Reading a binder edit by edit against a phosphopantetheinyl transferase

The target is a 4'-phosphopantetheinyl transferase from Hyphomonas, a member of an enzyme family that attaches the phosphopantetheine arm to carrier proteins. The binder is a single chain of 78 residues. Every structure here is a model, and every statement about binding is a prediction scored from a modeled interface, not a measurement.

Target sequence: MLSASLAERRHLLSELLGCAPDRVEIAHDNLGKPSLPGFPNVEISFSDSEGWNALSLSRTGPVGVDLELIRPVSWEPMLKMLARPEEASTIRVALAERPGLEPFFRCWTAKEAILKAGGTGLKGGAPRIKLPATYIAGHSDQFTMEHDALVLSVETRQVGQLVLSRALAV

Starting binder: MKESIIFPIKKKGKLFFVLVELDEDGASLTIVEAKEKDLKGKYVSEEDLKKSGLDPDDPEDVKKFIKLFKKVIKKFRE

In its modeled pose, the starting binder lays its third strand along a strand of the target. Backbone hydrogen bonds pair the binder's Ala27, Leu29, Ile31 and Glu33 with the target's Arg59, Leu57, Leu55 and Asn53. On one side, the binder's second helix brings Ile73 to the target's Leu16, Phe76 to Val42, Leu57, Ser58 and Arg59, and Arg77 to the stretch from Glu15 to Gly18. On the other, Ile6 and Phe17 meet a surface that includes the target's Arg157, Val159, Leu162 and Leu164. The loop after the third strand adds Leu39, Tyr43 and Val44, near Trp52, Leu69, Val159 and Gln161.

Each candidate below changes the running best, which at first is this starting design. An edit is carried forward only if its candidate is predicted to do better.

The first candidate combines Phe17→Met, Glu33→Val and Arg77→Ala. Affinity for the target is predicted to worsen, so the starting design remains the running best. Phe17 lies against the target's Val159, Leu162 and Leu164, while Met17 touches Trp52 instead. Position 33 keeps its backbone pairing with Asn53 either way. Arg77 hydrogen-bonds through its side chain to the backbone of Glu15 and Leu16, and Ala77 cannot, leaving only a faint touch on Leu16 and Arg59. The lost contacts at 17 and 77 probably matter, but the three edits are not separated.

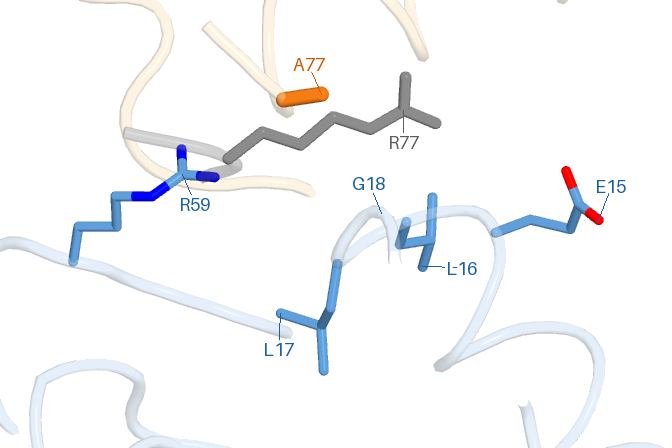
Arg77→Ala in the binder's second helix, with the old side chain in gray, the new one in orange and the target's Glu15, Leu16, Leu17, Gly18 and Arg59 in blue. These views use one predicted model apiece and draw its polar contacts as dashes; the text follows the consensus of the predictions, so the two can differ.

The next candidate makes one edit, Ile6→Phe, in the first strand. The binder's hold on the target is predicted to be tighter, and Phe6 joins the running best. Ile6 rests against the target's Arg157; Phe6 keeps that contact and adds Val159. Phe17 also gains contact with Trp52, while Ser4 loses its hydrogen bond to Arg157. The likely reason is size: a larger hydrophobic ring can cover more of this surface. Because the edit stands alone, the predicted gain belongs to it.

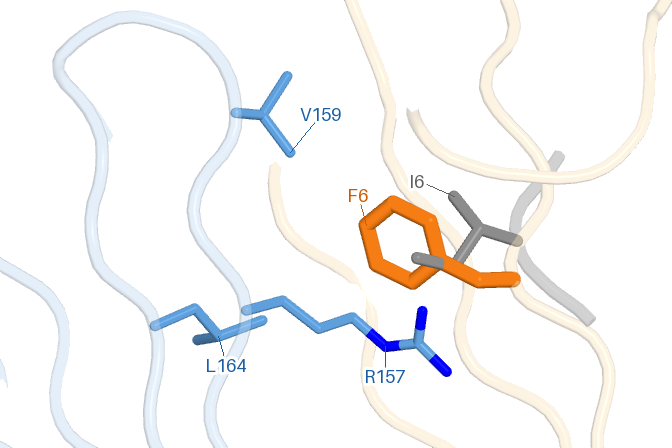
Ile6→Phe, shown with the target's Arg157, Val159 and Leu164.

With Leu29→Ile, in the middle of the third strand, the binder's predicted affinity stays about where it was, and the edit is not carried forward. Leu29 sits against the target's Leu16 and pairs through its backbone with Leu57. Ile29 keeps the pairing but loses the contact with Leu16. The two side chains are similar in size and equally greasy, which may be why so little changes.

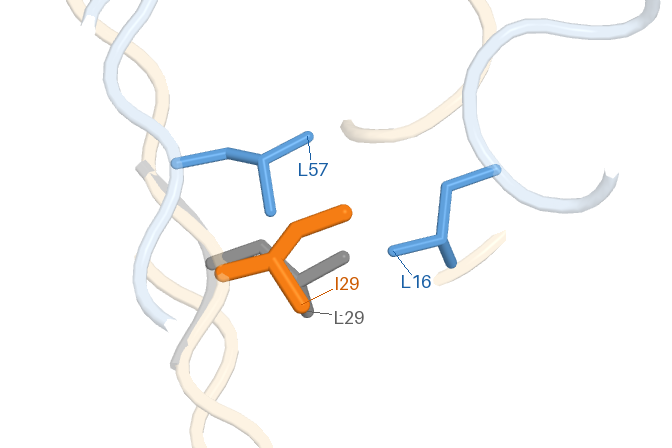
Leu29→Ile, shown with the target's Leu16 and Leu57.

Another candidate brings together Leu19→Arg, Asp48→Gln and Phe76→Tyr. Predicted affinity falls by a large margin, and the running best stands. The model no longer places this binder with confidence, so its new contacts cannot be read. Before the edits, Leu19 lies at the edge of the target's Arg157 and Arg166, Asp48 rests on Gly160, and Phe76 touches Val42, Leu57, Ser58 and Arg59. One plausible problem is Arg19, which would bring positive charge toward two arginines, but the trio does not show which edit does the harm.

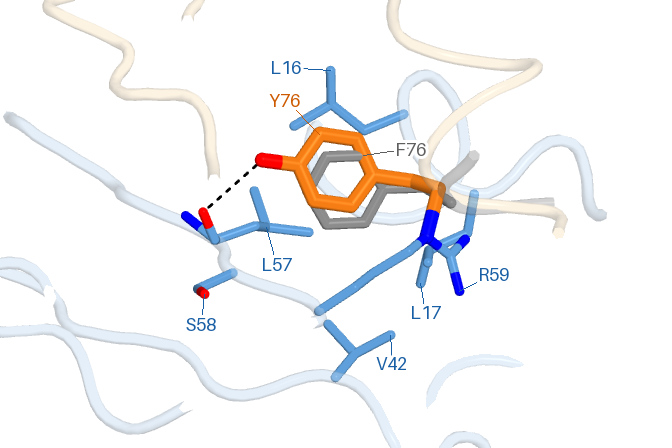
Phe76→Tyr, shown with the target's Leu16, Leu17, Val42, Leu57, Ser58 and Arg59.

Ser4→Tyr, Ile73→Val and Phe76→Asn are tried together next. Affinity is predicted to be much worse, and none of the three is kept. Tyr4 actually gains a hydrogen bond to the target's Glu155 and lies against Glu155 and Arg157. On the second helix, however, Val73 only grazes Glu15 and Leu16, where Ile73 had a firmer contact with Leu16. Asn76 gives up the side-chain contacts of Phe76 and keeps just a backbone hydrogen bond to Arg59. A small polar side chain probably makes a poor substitute for a large hydrophobic ring here, though the edits remain entangled.

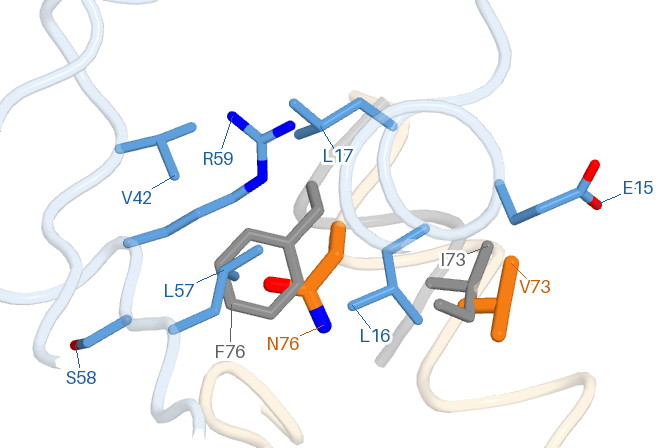
Phe76→Asn and Ile73→Val, shown with the target's Glu15, Leu16, Leu17, Val42, Leu57, Ser58 and Arg59.

Now consider Ala27→Pro, Glu33→Tyr and Tyr43→Asn as a set. The predicted effect is a tighter hold on the target, and all three edits enter the running best. Pro27 keeps the backbone pairing with the target's Arg59 and adds side-chain contact with it. Tyr33 keeps the pairing with Asn53 and now also lies against Leu12 and Asn53. Asn43 retains everything Tyr43 had: contact with Leu69 and Gln161, and a backbone hydrogen bond to Gln161. Elsewhere, Lys35 regains a salt bridge with Glu8. The added contacts at 27 and 33 may help, but the gain belongs to the set.

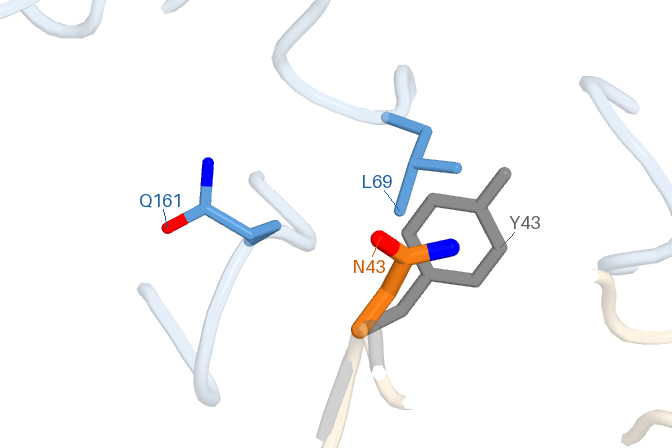
Tyr43→Asn, shown with the target's Leu69 and Gln161.

The edit Phe16→Tyr falls on the second strand. Predicted affinity is maintained, more or less, and Phe16 stays. Neither side chain makes a lasting contact with the target, which fits the small effect. The salt bridge between the binder's Lys35 and the target's Glu8 disappears in this model, apparently at little cost.

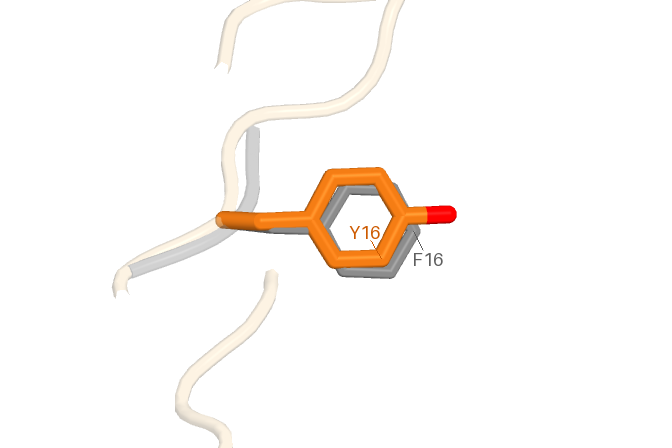
Phe16→Tyr, at a position with no target residue close enough to be drawn.

With Lys40→Tyr, in the loop after the third strand, the modeled hold is neither clearly tighter nor clearly looser, and the running best is unchanged. Lys40 has no lasting target contact, whereas Tyr40 lies against Trp52. Meanwhile the binder's Leu15 loses its own contact with Trp52, and Phe17 loses Leu162. The new aromatic contact may simply be offset by those losses.

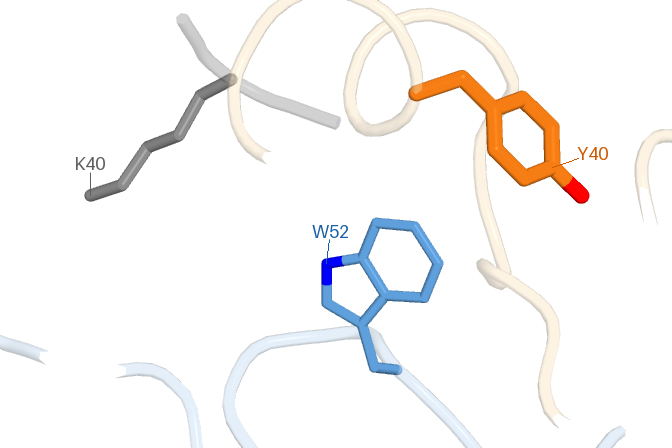
Lys40→Tyr, with the old binder laid onto the new pose, shown with the target's Trp52.

Lys35→Glu reverses a charge on the third strand. The binder's predicted affinity stays about the same, so Lys35 remains. Lys35 forms a salt bridge with the target's Glu8; Glu35 puts like charge there instead. That would ordinarily be unfavorable, but the binder's Lys14 now forms a salt bridge with Glu8, which may make up for it.

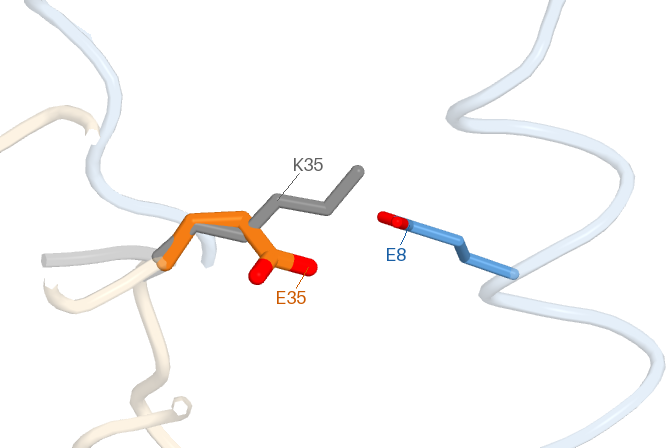
Lys35→Glu, shown with the target's Glu8.

A further candidate joins Phe17→Trp, Ser52→Asn and Lys75→Val. Affinity for the target is predicted to worsen, and the running best holds. Trp17 touches the same Trp52, Val159 and Leu162 as Phe17, and Asn52 still rests on Val159. Val75 keeps the backbone hydrogen bond to Arg59 and even adds side-chain contact. The listed contacts do not explain the decline, and the trio does not reveal its source.

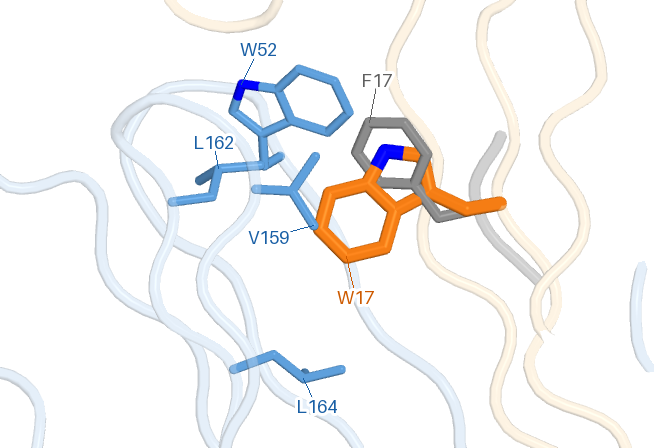
Phe17→Trp, shown with the target's Trp52, Val159, Leu162 and Leu164.

Next comes Leu39→Tyr, in the loop after the third strand. The predicted hold on the target is about as tight as before, and Leu39 is retained. Both side chains lie against the target's Trp52, so one hydrophobic contact seems to stand in for another. The Lys35 to Glu8 salt bridge is again absent, without a clear predicted penalty.

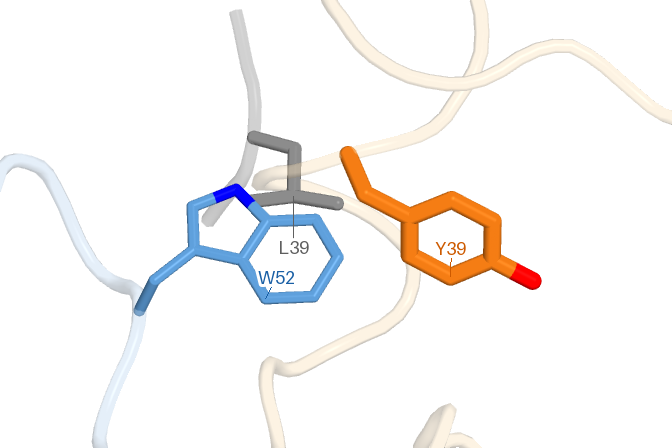
Leu39→Tyr, with the old binder laid onto the new pose, shown with the target's Trp52.

Gly26→Gln, Ile31→Tyr and Phe76→Asn make up another trio. Predicted affinity drops sharply, and the running best is left alone. Gln26 gains contact with the target's Thr60. Tyr31 keeps what Ile31 had: Leu12, Leu16 and the backbone pairing with Leu55. Asn76 holds on to Arg59 but loses Val42, Leu57 and Ser58, and the backbone pairing between Pro27 and Arg59 is lost too. Replacing a hydrophobic ring with a small polar group is again a likely contributor, not an isolated cause.

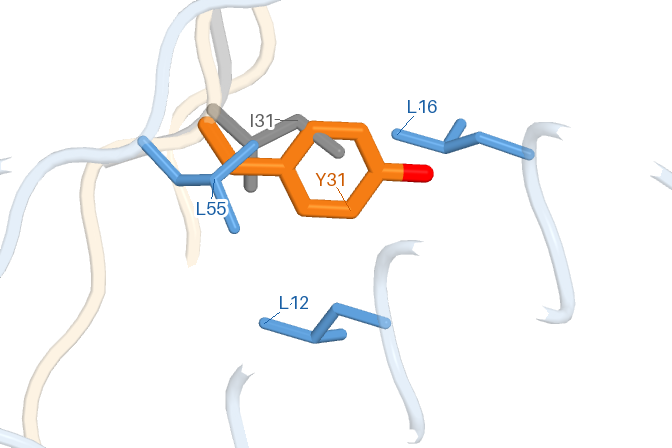
Ile31→Tyr, shown with the target's Leu12, Leu16 and Leu55.

The edits Pro27→Tyr, Ile73→Ala and Arg77→Ala are also modeled as one candidate. The binder's hold is predicted to be far looser, and none is adopted. Tyr27 keeps the backbone pairing with the target's Arg59 but loses the side-chain contact. Ala73 only skims Leu16, and Ala77 loses the hydrogen bonds to the backbone of Glu15 and Leu16. Shortening two helix side chains at once probably strips away useful contact, although Tyr27 may share the blame.

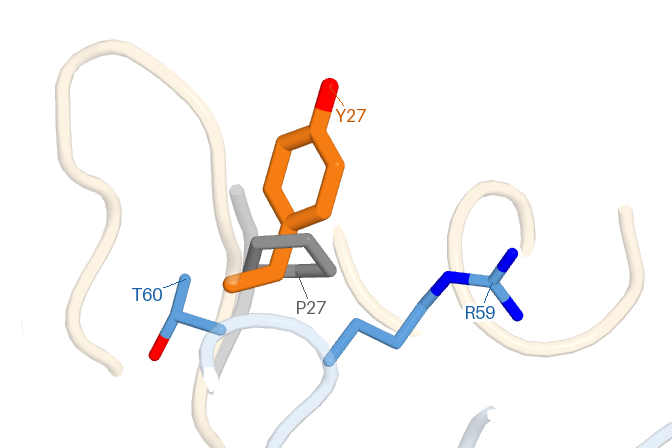
Pro27→Tyr, shown with the target's Arg59 and Thr60.

With Tyr33→Gly, the binder's predicted affinity stays roughly where it was, and Tyr33 is kept. Gly33 loses the contact with the target's Leu12 but preserves the backbone pairing with Asn53. This suggests that the side chain at 33 contributes little and that the backbone does most of the work there.

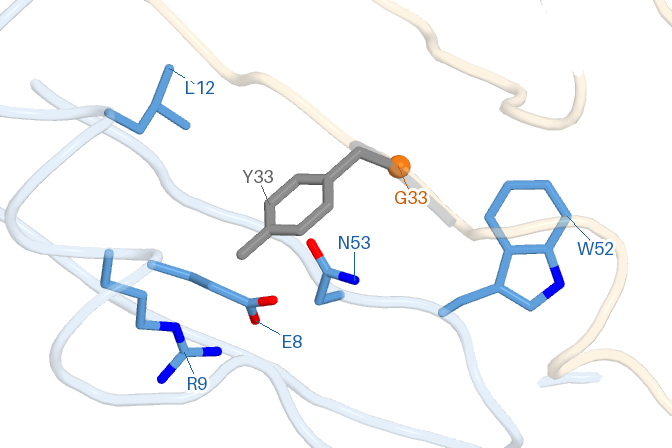
Tyr33→Gly, shown with the target's Glu8, Arg9, Leu12, Trp52 and Asn53.

Leu29→Phe returns to the middle of the third strand. This time affinity is predicted to worsen, and Leu29 stays. Phe29 keeps the target's Leu16 and the backbone pairing with Leu57, and adds side-chain contact with Leu57. Other contacts appear as well, including a salt bridge from Lys14 to Glu8. The contacts therefore do not explain the loss; the ring's extra bulk is a possible reason, but the model does not show it directly.

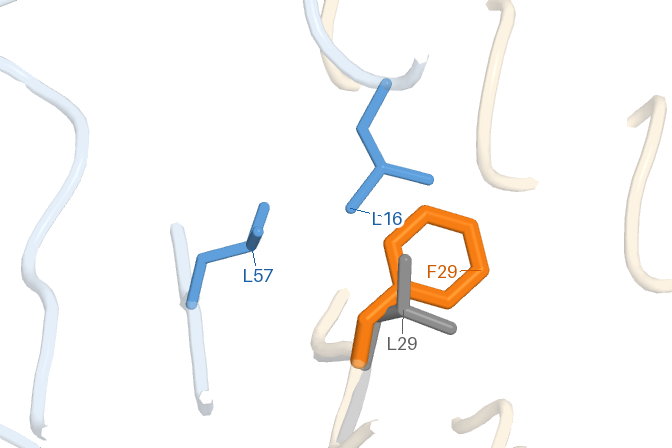
Leu29→Phe, shown with the target's Leu16 and Leu57.

Tyr33→Met, Asp48→Glu and Phe76→His are combined in the following candidate. A large fall in affinity is predicted, and the running best does not change. Met33 keeps only the backbone pairing with the target's Asn53, and Glu48 has just a light touch on Gly160 and Gln161. His76 reaches Leu57 and keeps a backbone hydrogen bond to Arg59, but loses Val42 and Ser58. Phe6 also loses Arg157, and Phe17 loses Val159. The more polar ring at 76 may suit this greasy contact less well, but the edits cannot be told apart.

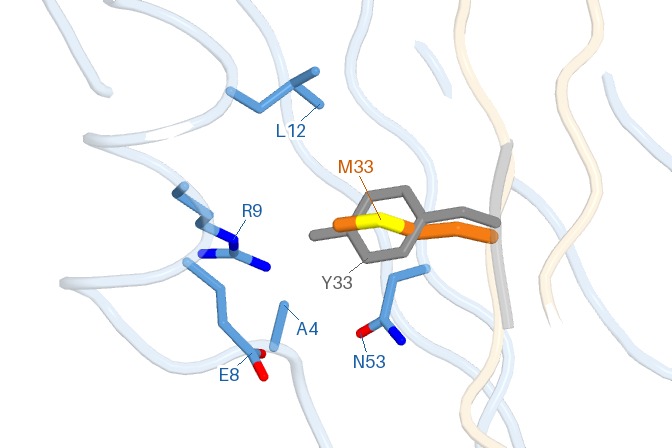
Tyr33→Met, shown with the target's Ala4, Glu8, Arg9, Leu12 and Asn53.

Leu19→Tyr, Tyr33→Met and Val44→Ile form one more candidate. Affinity is predicted to be maintained, and the running best carries on unaltered. Tyr19 gains a hydrogen bond to the target's Glu155 and contact with Glu155 and Arg166. Ile44 keeps Trp52 and Val159 and adds Leu162. Against this, Met33 loses the side-chain contacts of Tyr33, and Asn43 loses its backbone hydrogen bond to Gln161. Gains and losses may roughly cancel.

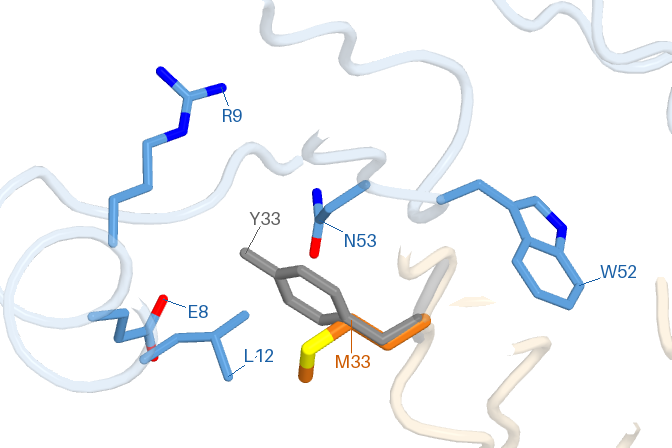
Tyr33→Met, shown with the target's Glu8, Arg9, Leu12, Trp52 and Asn53.

The overall best is therefore the design with Phe6, Pro27, Tyr33 and Asn43. It is predicted to bind far better than the starting design, and its modeled interface is confident.

Final binder: MKESIFFPIKKKGKLFFVLVELDEDGPSLTIVYAKEKDLKGKNVSEEDLKKSGLDPDDPEDVKKFIKLFKKVIKKFRE

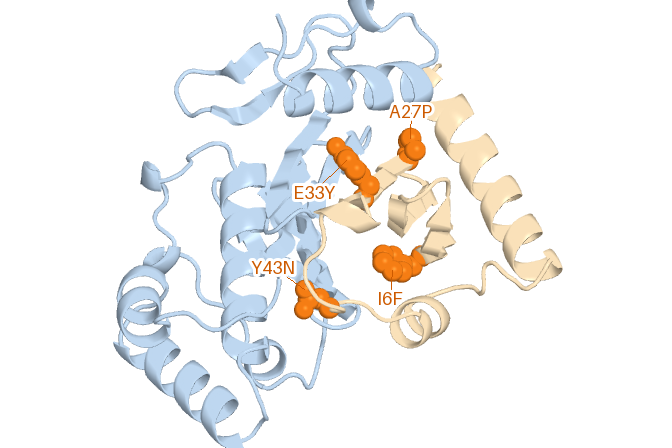
The whole final complex, with the target in pale blue, the binder in pale orange and the side chains that differ from the start, at positions 6, 27, 33 and 43, as orange spheres.

What this target wants, as far as the predictions go, is a strand laid along its residues 53 to 59, flanked by hydrophobic side chains. Position 6 favors a large aromatic over Ile, the clearest single gain. Position 29 favors Leu or Ile, with Phe predicted to be worse. Position 33 seems to need mainly its backbone, since Gly does about as well as Tyr. Proline at 27 and Asn at 43 arrive in a favorable set, so their separate worth is unknown.

On the second helix, the predictions favor keeping Phe76: every candidate that replaces it, with Tyr, Asn or His, does far worse, though always alongside other edits. Ile73 and Arg77 also look worth keeping, the first for hydrophobic contact and the second for its hydrogen bonds to the target's backbone, with the same caution. Phe17 is a sensible choice to retain, since the sets containing Met or Trp there do worse.

Some positions look tolerant. Tyr is about as good as the original residue at 16, 39 and 40, and the charge at 35 can be reversed with little predicted effect. The main things to avoid are small or polar replacements for the helix's hydrophobic contacts, and the assumption that more contacts always mean tighter predicted binding: Phe29 gains contacts and still does worse.